# Fitting a nanobody to LAMTOR4

The surface this nanobody covers combines a short helix, flanking loops and several β-strands, with greasy side chains lying next to charged ones. It belongs to late endosomal/lysosomal adaptor and MAPK and MTOR activator 4 (LAMTOR4) from Rhabditomorpha. All structures and binding effects here are computed, not measured.

Target sequence: MAVDTTFAFLSKIPDQCGYLVISDGAIVKSDGELSNREATMAIVEKILSNTNSGALPSSKFYQITVSYTDHFYTIIESGRYTFVVKRKLHA

Starting nanobody: EVQLVESGGGLVQPGGSLRLSCVGSGRTDGIFEWGWYRQAPGQEPEFLARITRGGRANYADSVKGRFTISRDLAKSTVYLQMDYLKPEDTAVYYCNALSFGEAEPAWGQGTQVTVSS

Backbone model:
């Protein structure tokens, strides 16, 4: 399988309207409403730093949801990648 | 790959309750979100509820207060508790799962729920 399958799931997340892929403090891929959003990366990295300060389980990934009135973010940290996915809320 | 199998559907009277189950098998440790959807004949599929691995749930307005989604990570199972059922809830109910590293969501085969006197 090509490297493209590593990130393929991002386009299939329901109600997705933008995403970031972060590695080693840099945006390595972005799309939609989050295209090249460096400020969003900085905020997410601060959130993860404050949330991950304790002992980590042996799970394959770590997930946070950040919710707003009309949208939410699915944030997944797995291996060397952090995925930030902006999603529109439905009624 | 993840395989999903729904169960718990059936015939129930208006005002009754059903609990649907969706059992996952295969590479379930990568699932970060489950969802329930339904489709009545001649209608578009309808989102009902979603739950994250951490347990955060969201609901469509049409079912808030009547339906409750939950999950049991140890059993790789997600549930939909449906209370105060109405004839309008008659549909085939599907679960899905979103997995890190899988290109497509997994879907179950569906389970029929019929609400009728």
């Amino acid at each position: 399988m090509a490297v493209d399958t590593t990130f393929a799931f991002l386009s299939k997340i329901p109600d997705q309207c933008g995403y970031l892929v972060i590695s080693d403090g840099a945006i390595v891929k972005s799309d939609g409403e989050l295209s090249n959003r460096e400020a969003t990366m900085a905020i997410v990295e601060k959130i993860l730093s404050n949330t991950n300060s304790g002992a980590l389980p042996s799970s394959k990934f770590y997930q946070i949801t950040v919710s707003y009135t009309d949208h939410f973010y699915t944030i997944i940290e797995s291996g060397r990648y952090t995925f930030v996915v902006k999603r529109k809320l439905h009624a | 790959e993840v395989q999903l199998v729904e169960s718990g559907g059936g015939l129930v009277q208006p005002g009754g309750s059903l609990r649907l189950s969706c059992v996952g098998s295969g590479r379930t440790d990568g699932i970060f979100e489950w969802g329930w959807y339904r489709q009545a004949p001649g209608q578009e599929p309808e989102f009902l509820a979603r739950i994250t691995r951490g347990g955060r749930a969201n609901y469509a307005d049409s079912v808030k207060g009547r339906f409750t989604i939950s999950r049991d990570l140890a059993k790789s199972t997600v549930y939909l508790q449906m209370d105060y059922l109405k004839p309008e809830d008659t549909a085939v109910y599907y679960c899905n799962a979103l997995s890190f590293g899988e290109a497509e969501p997994a879907w179950g085969q569906g389970t029929q729920v019929t609400v009728s006197s």

Numbering runs sequentially along each chain, rather than by an antibody scheme. Each candidate carries mutations in the nanobody and is compared with the working design, the best so far.

## 1. p.Arg50His

Arg50 in CDR2 forms a salt bridge with target Asp15 and rests against target Phe72, close to the like charge of target Arg87. With histidine here, predicted affinity decreases.

No reliable pose emerges. Shorter and mostly uncharged, histidine probably cannot sustain the salt bridge.

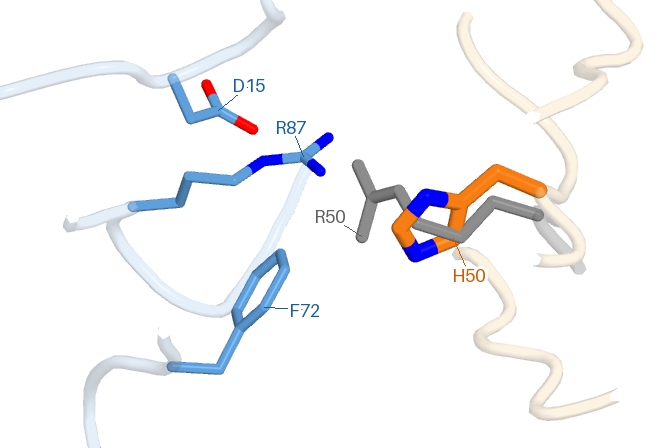
p.Arg50His near target Asp15, Phe72 and Arg87, with the old side chain gray, the new one orange and target residues blue. In every panel, a dashed line is a polar contact in that particular model; the text counts only contacts that most of the models share.

## 2. p.Phe32Asn and p.Ala103Lys

Phe32 in CDR1 nestles among target Phe9, Ile13, Phe61, Thr74 and Ile76, with a backbone hydrogen bond to target Gln63. Ala103 in CDR3 only grazes target Ala8, Phe9 and Lys12. The pair underperforms in silico.

Its placement is uncertain. Removing a ring that anchors this pose could be costly, but the two effects cannot be separated.

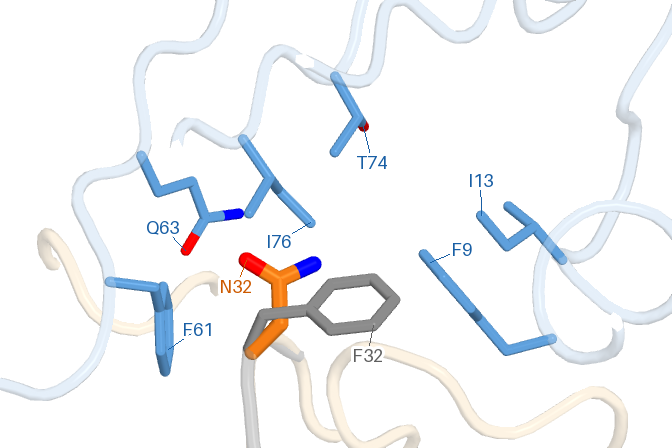
p.Phe32Asn overlaid on the earlier pose, with target Phe9, Ile13, Phe61, Gln63, Thr74 and Ile76.

## 3. p.Ile31Tyr

Ile31 in CDR1 just brushes target Phe61. Tyrosine is disfavored by the calculation.

The model settles on no convincing pose, and so faint an original contact does not explain the loss.

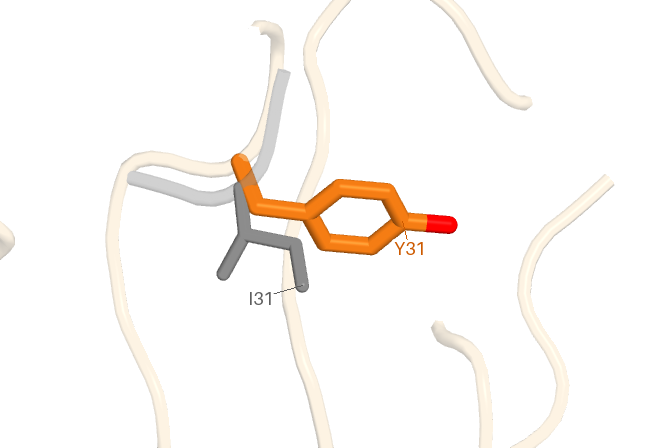
p.Ile31Tyr, with no target residue near enough to draw.

## 4. p.Ala103Lys and p.Pro105Val

Both positions are in CDR3: Ala103 skims the target's helix region, and Pro105 leans on target Lys12. The modelled interaction gets weaker.

There is no dependable pose to inspect. Replacing proline may loosen the loop, though either mutation could be responsible.

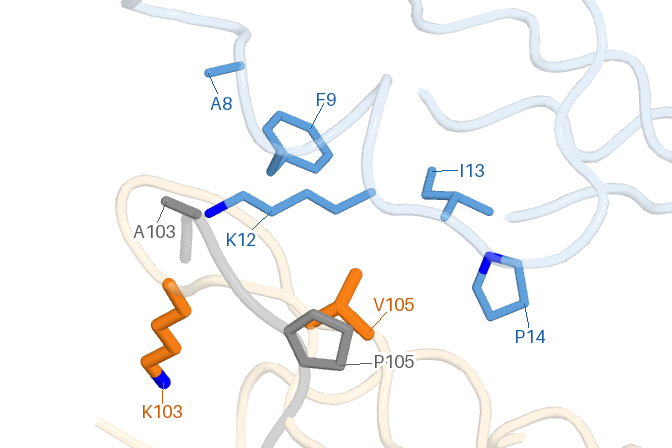
p.Pro105Val and p.Ala103Lys beside target Ala8, Phe9, Lys12, Ile13 and Pro14.

## 5. p.Phe32Asn and p.Gly101Arg

Phe32 sits in its hydrophobic cluster, while Gly101 in CDR3 lightly touches target Thr5 and Phe9. Changing both is predicted to be deleterious.

The binding geometry is unresolved. Loss of the ring is again a suspect, without being isolated.

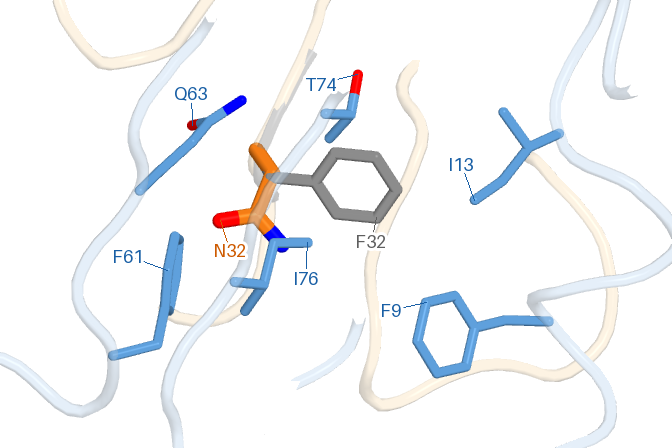
p.Phe32Asn superimposed on the earlier pose, among target Phe9, Ile13, Phe61, Gln63, Thr74 and Ile76.

## 6. p.Arg56Glu

Arg56 in CDR2 lies against target Thr65 and hydrogen-bonds to target Ser67. Reversing its charge lowers predicted affinity.

No trustworthy pose results. Glutamate is shorter and cannot donate hydrogen bonds as arginine does, which may cost these contacts.

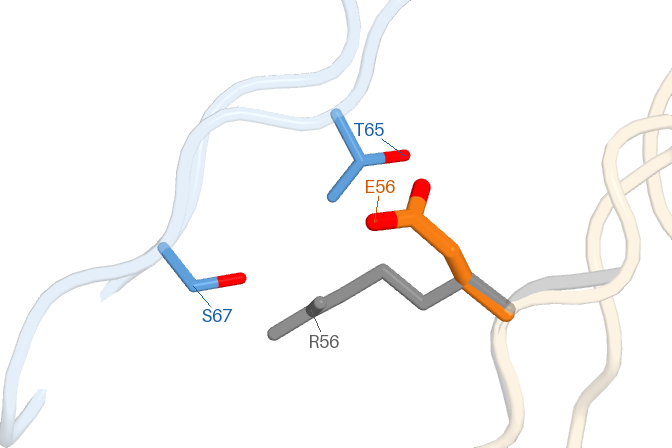
p.Arg56Glu laid onto the earlier pose, near target Thr65 and Ser67.

## 7. p.Leu98Phe

Leu98 in CDR3 presses against target Pro14. The phenylalanine candidate underperforms in silico.

Its position on the target is unclear. Both side chains are hydrophobic, so the trouble may be the bulk and flat shape of a ring.

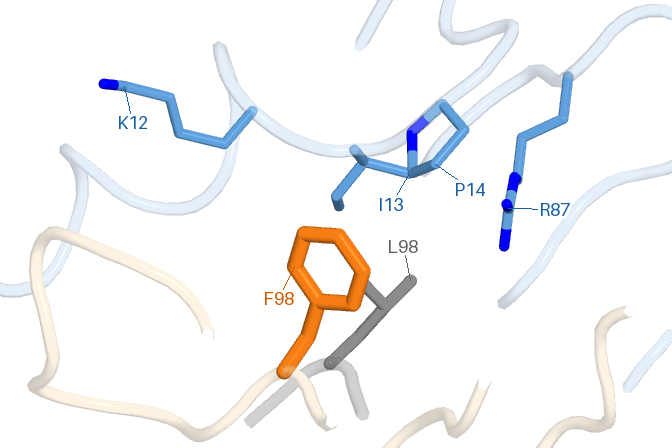
p.Leu98Phe with target Lys12, Ile13, Pro14 and Arg87.

## 8. p.Gly101Arg and p.Ala103Lys

Gly101 and Ala103 make only glancing contacts around target Phe9. With long, positively charged side chains at both positions, the modelled interaction gets much stronger, and this becomes the working design.

Lys103 forms a backbone-to-backbone hydrogen bond with target Phe9, while Arg101 merely brushes target Ser59. Nanobody Tyr37 gains target Pro14, nanobody Phe100 gains target Ile76, and Phe32 loses target Ile13. Neither new charge forms a salt bridge, so a better-seated CDR3 is the likelier explanation. The credit belongs to the pair.

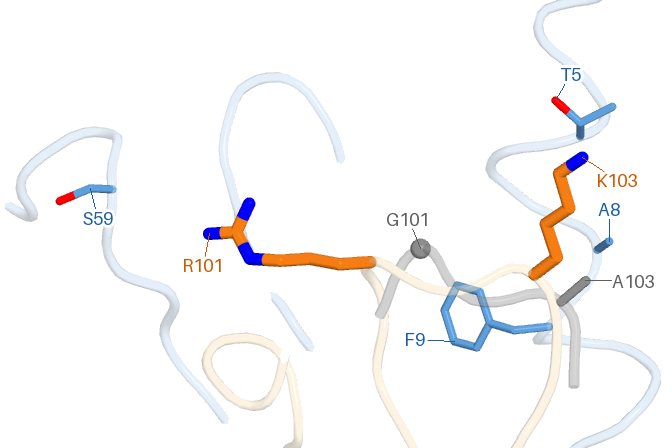
p.Ala103Lys and p.Gly101Arg near target Thr5, Ala8, Phe9 and Ser59.

## 9. p.Asp29Thr and p.Phe32Gly

Asp29 in CDR1, originally salt-bridged to target Lys60, now only grazes target Phe61. Phe32 still contacts target Phe9, Phe61, Thr74 and Ile76. Predicted affinity decreases sharply.

No clear pose remains. Glycine would leave a gap where the ring sat, although the threonine may also contribute.

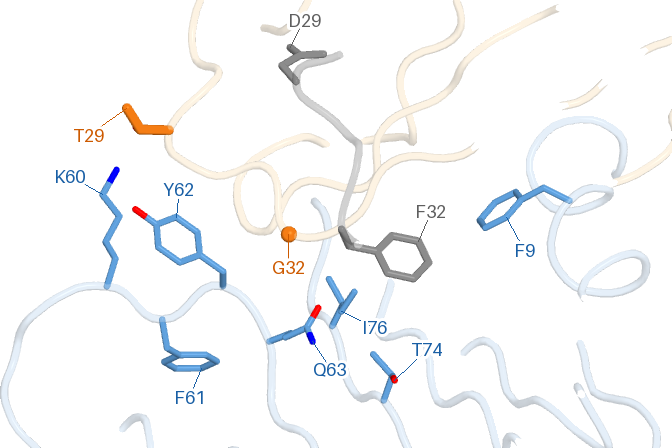
p.Phe32Gly and p.Asp29Thr with target residues including Phe9, Lys60, Phe61, Thr74 and Ile76.

## 10. p.Phe32Asn

This time Phe32 changes alone, from the same hydrophobic setting and with its backbone bond to target Gln63 in place. Asparagine is strongly disfavored by the calculation.

The model cannot place this candidate with confidence. The present pose seems to depend on the ring, whose packing a small polar amide cannot reproduce.

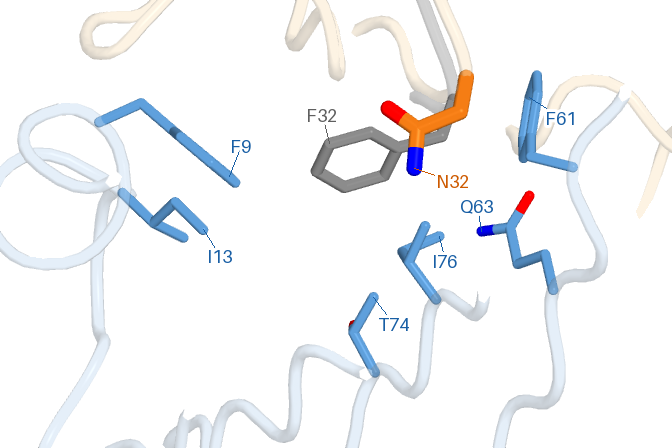
p.Phe32Asn overlaid on the earlier pose, beside target Phe9, Ile13, Phe61, Gln63, Thr74 and Ile76.

## 11. p.Arg101Tyr

Arg101 has only a light contact with target Ser59. Tyrosine is predicted to be highly deleterious.

No credible pose is found, and the contacts do not explain why. Arginine may matter through its charge or its influence on loop shape.

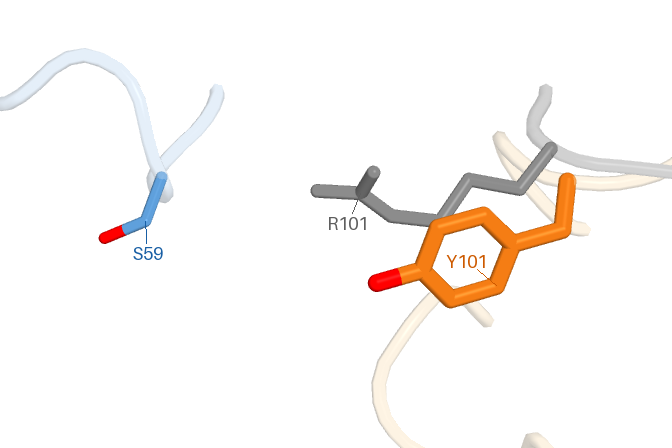
p.Arg101Tyr laid onto the earlier pose, near target Ser59.

## 12. p.Gly30Ser and p.Pro105Val

Gly30 in CDR1 has no consistent target contact, and Pro105 rests on target Lys12. This candidate outperforms the working design by a wide margin in silico and replaces it.

The pose shifts. Val105 contacts target Phe9, Lys12 and Ile13, while Ser30 still has no steady partner. Leu98 gains target Phe9, and Phe100 gains target Thr74 and Val85. Phe32 gives up target Phe9, Phe61 and its backbone bond to target Gln63.

CDR3 appears to take over hydrophobic packing from CDR1. Valine is a plausible driver, but serine's role is not isolated. Candidate 4 also had valine, without Ser30 or Arg101, so context evidently matters.

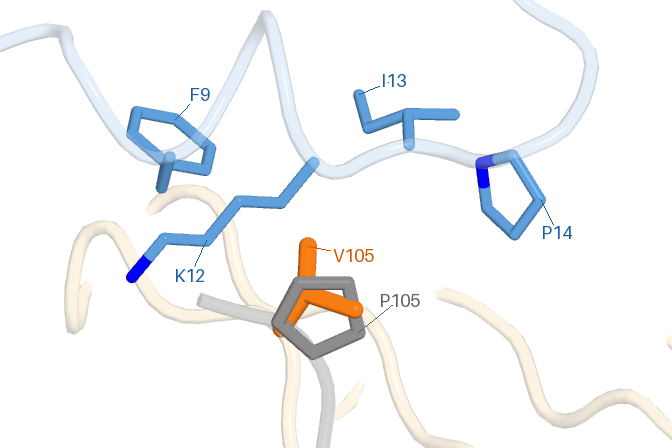
p.Pro105Val against target Phe9, Lys12, Ile13 and Pro14.

## 13. p.Thr52Ile and p.Leu98Tyr

Thr52 in CDR2 skims target Gln63, and Leu98 now sits against target Phe9 and Ile13. The modelled interaction gets weaker.

Ile52 still only skims that glutamine. Tyr98 contacts target Ile13 and Pro14 and hydrogen-bonds to target Arg87, but leaves target Phe9. Nanobody Tyr37, Asn96 and Phe100 gain contacts with target Asp15, Pro14 and Ile13, respectively, while Phe100 loses target Thr74. As in candidate 7, a ring at position 98 may fit poorly despite the added contacts, though Ile52 could share the blame.

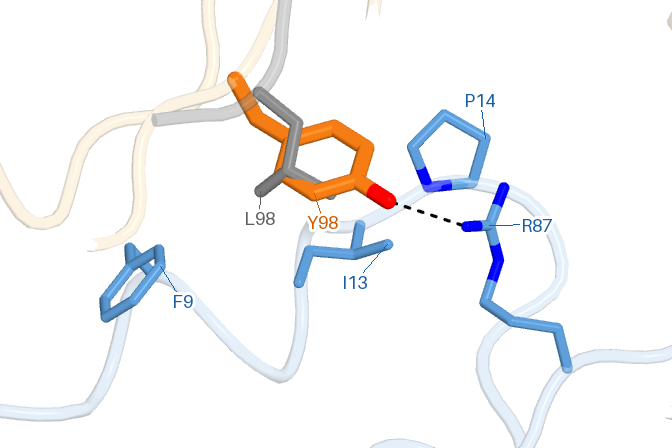
p.Leu98Tyr with target Phe9, Ile13, Pro14 and Arg87.

## 14. p.Phe32Asn

Phe32 currently lies against target Gln63, Thr74 and Ile76. With asparagine, predicted affinity increases, and the mutation joins the working design.

Asn32 keeps only target Ile76. Phe100 gains target Ile13 and loses target Thr74, and Leu98 loses target Phe9. The reversal from candidate 10 probably reflects the shifted pose: with CDR3 covering the hydrophobic patch, the ring is dispensable, and a smaller residue may let Phe100 settle.

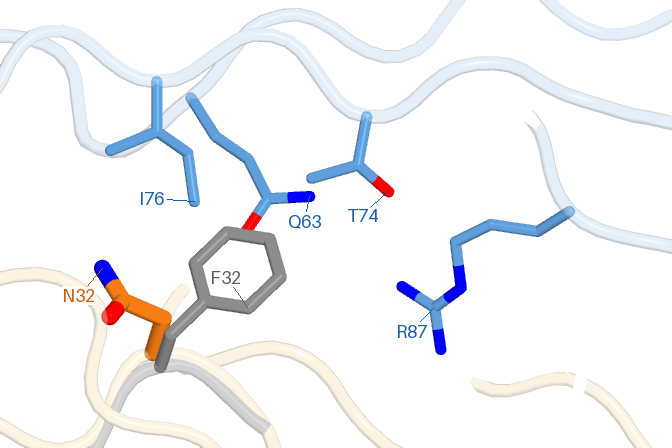
p.Phe32Asn near target Gln63, Thr74, Ile76 and Arg87.

## 15. p.Lys103Ala and p.Val105Pro

These mutations restore two starting residues. Lys103 lies along target Thr6, Phe7, Phe9 and Tyr81, and Val105 covers target Phe9, Lys12 and Ile13. The double reversion is predicted to be severely deleterious.

No well-defined pose survives. Lysine's long hydrocarbon stem and valine's branches plausibly hold target Phe9 between them, but their separate shares are unknown.

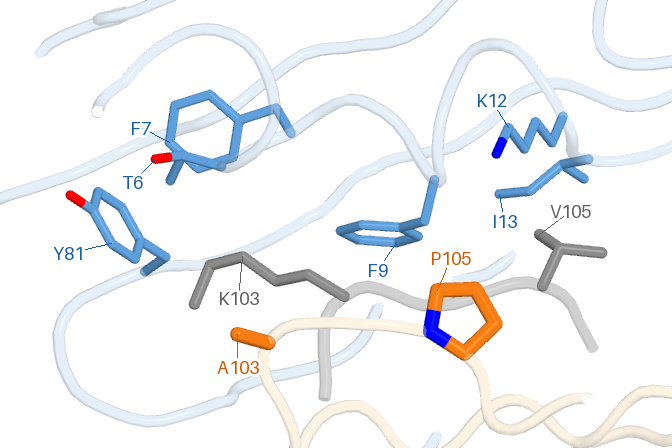
p.Lys103Ala and p.Val105Pro with target Thr6, Phe7, Phe9, Lys12, Ile13 and Tyr81.

## 16. p.Arg50Tyr

Arg50 retains its salt bridge to target Asp15 and its contact with target Phe72, still near target Arg87. With tyrosine, the modelled interaction gets far weaker.

Tyr50 lies against target Pro14 and Arg87, and the salt bridge is gone. Nanobody Phe47, Arg56 and Leu98 gain contacts, while Asn32, Tyr37 and Thr52 lose theirs. Together with the histidine result, this suggests that pairing with target Asp15 outweighs any repulsion from target Arg87.

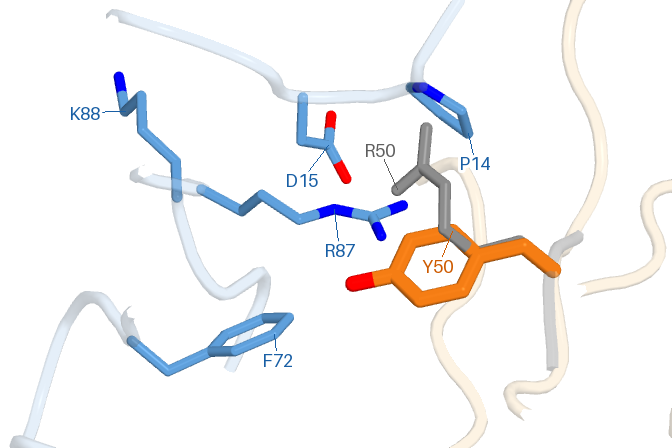
p.Arg50Tyr with the old binder laid onto the new pose, near target Pro14, Asp15, Phe72, Arg87 and Lys88.

## The resulting design

Candidate 14 is the best overall, carrying p.Gly30Ser, p.Phe32Asn, p.Gly101Arg, p.Ala103Lys and p.Pro105Val. It far outperforms the starting nanobody in silico, and its interface is modelled with confidence.

Final nanobody: EVQLVESGGGLVQPGGSLRLSCVGSGRTDSINEWGWYRQAPGQEPEFLARITRGGRANYADSVKGRFTISRDLAKSTVYLQMDYLKPEDTAVYYCNALSFREKEVAWGQGTQVTVSS

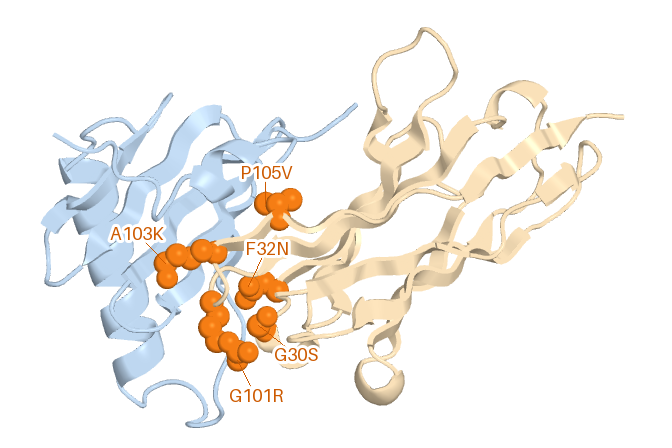
The whole final complex, with the target pale blue, the nanobody pale orange and side chains that differ from the start as orange spheres.

## What this target wants

The predictions favor hydrophobic coverage by CDR3. Aromatic Phe100, never itself mutated, lies among target Phe9, Leu10, Ile13, Ile76, Phe83 and Val85. Aliphatic Leu98 and Val105 close in on target Ile13, and the long Lys103 reaches target Phe9 and Tyr81. Framework aromatics extend the interface, with Tyr37 and Trp107 on target Pro14 and Phe47 on target His90.

The favored design also keeps complementary charges: Arg50 for target Asp15 and Glu33 for target Arg87. Arginine is preferred to tyrosine at 101 despite little direct contact. Position 32 depends on the pose, favoring phenylalanine before the shift and asparagine after it.

The calculations argue against replacing Arg50 with histidine or tyrosine, putting rings at 98, or reverting 103 and 105 together. Tyrosine at 31 and glutamate at 56 are also disfavored, though both were tried only in the starting design.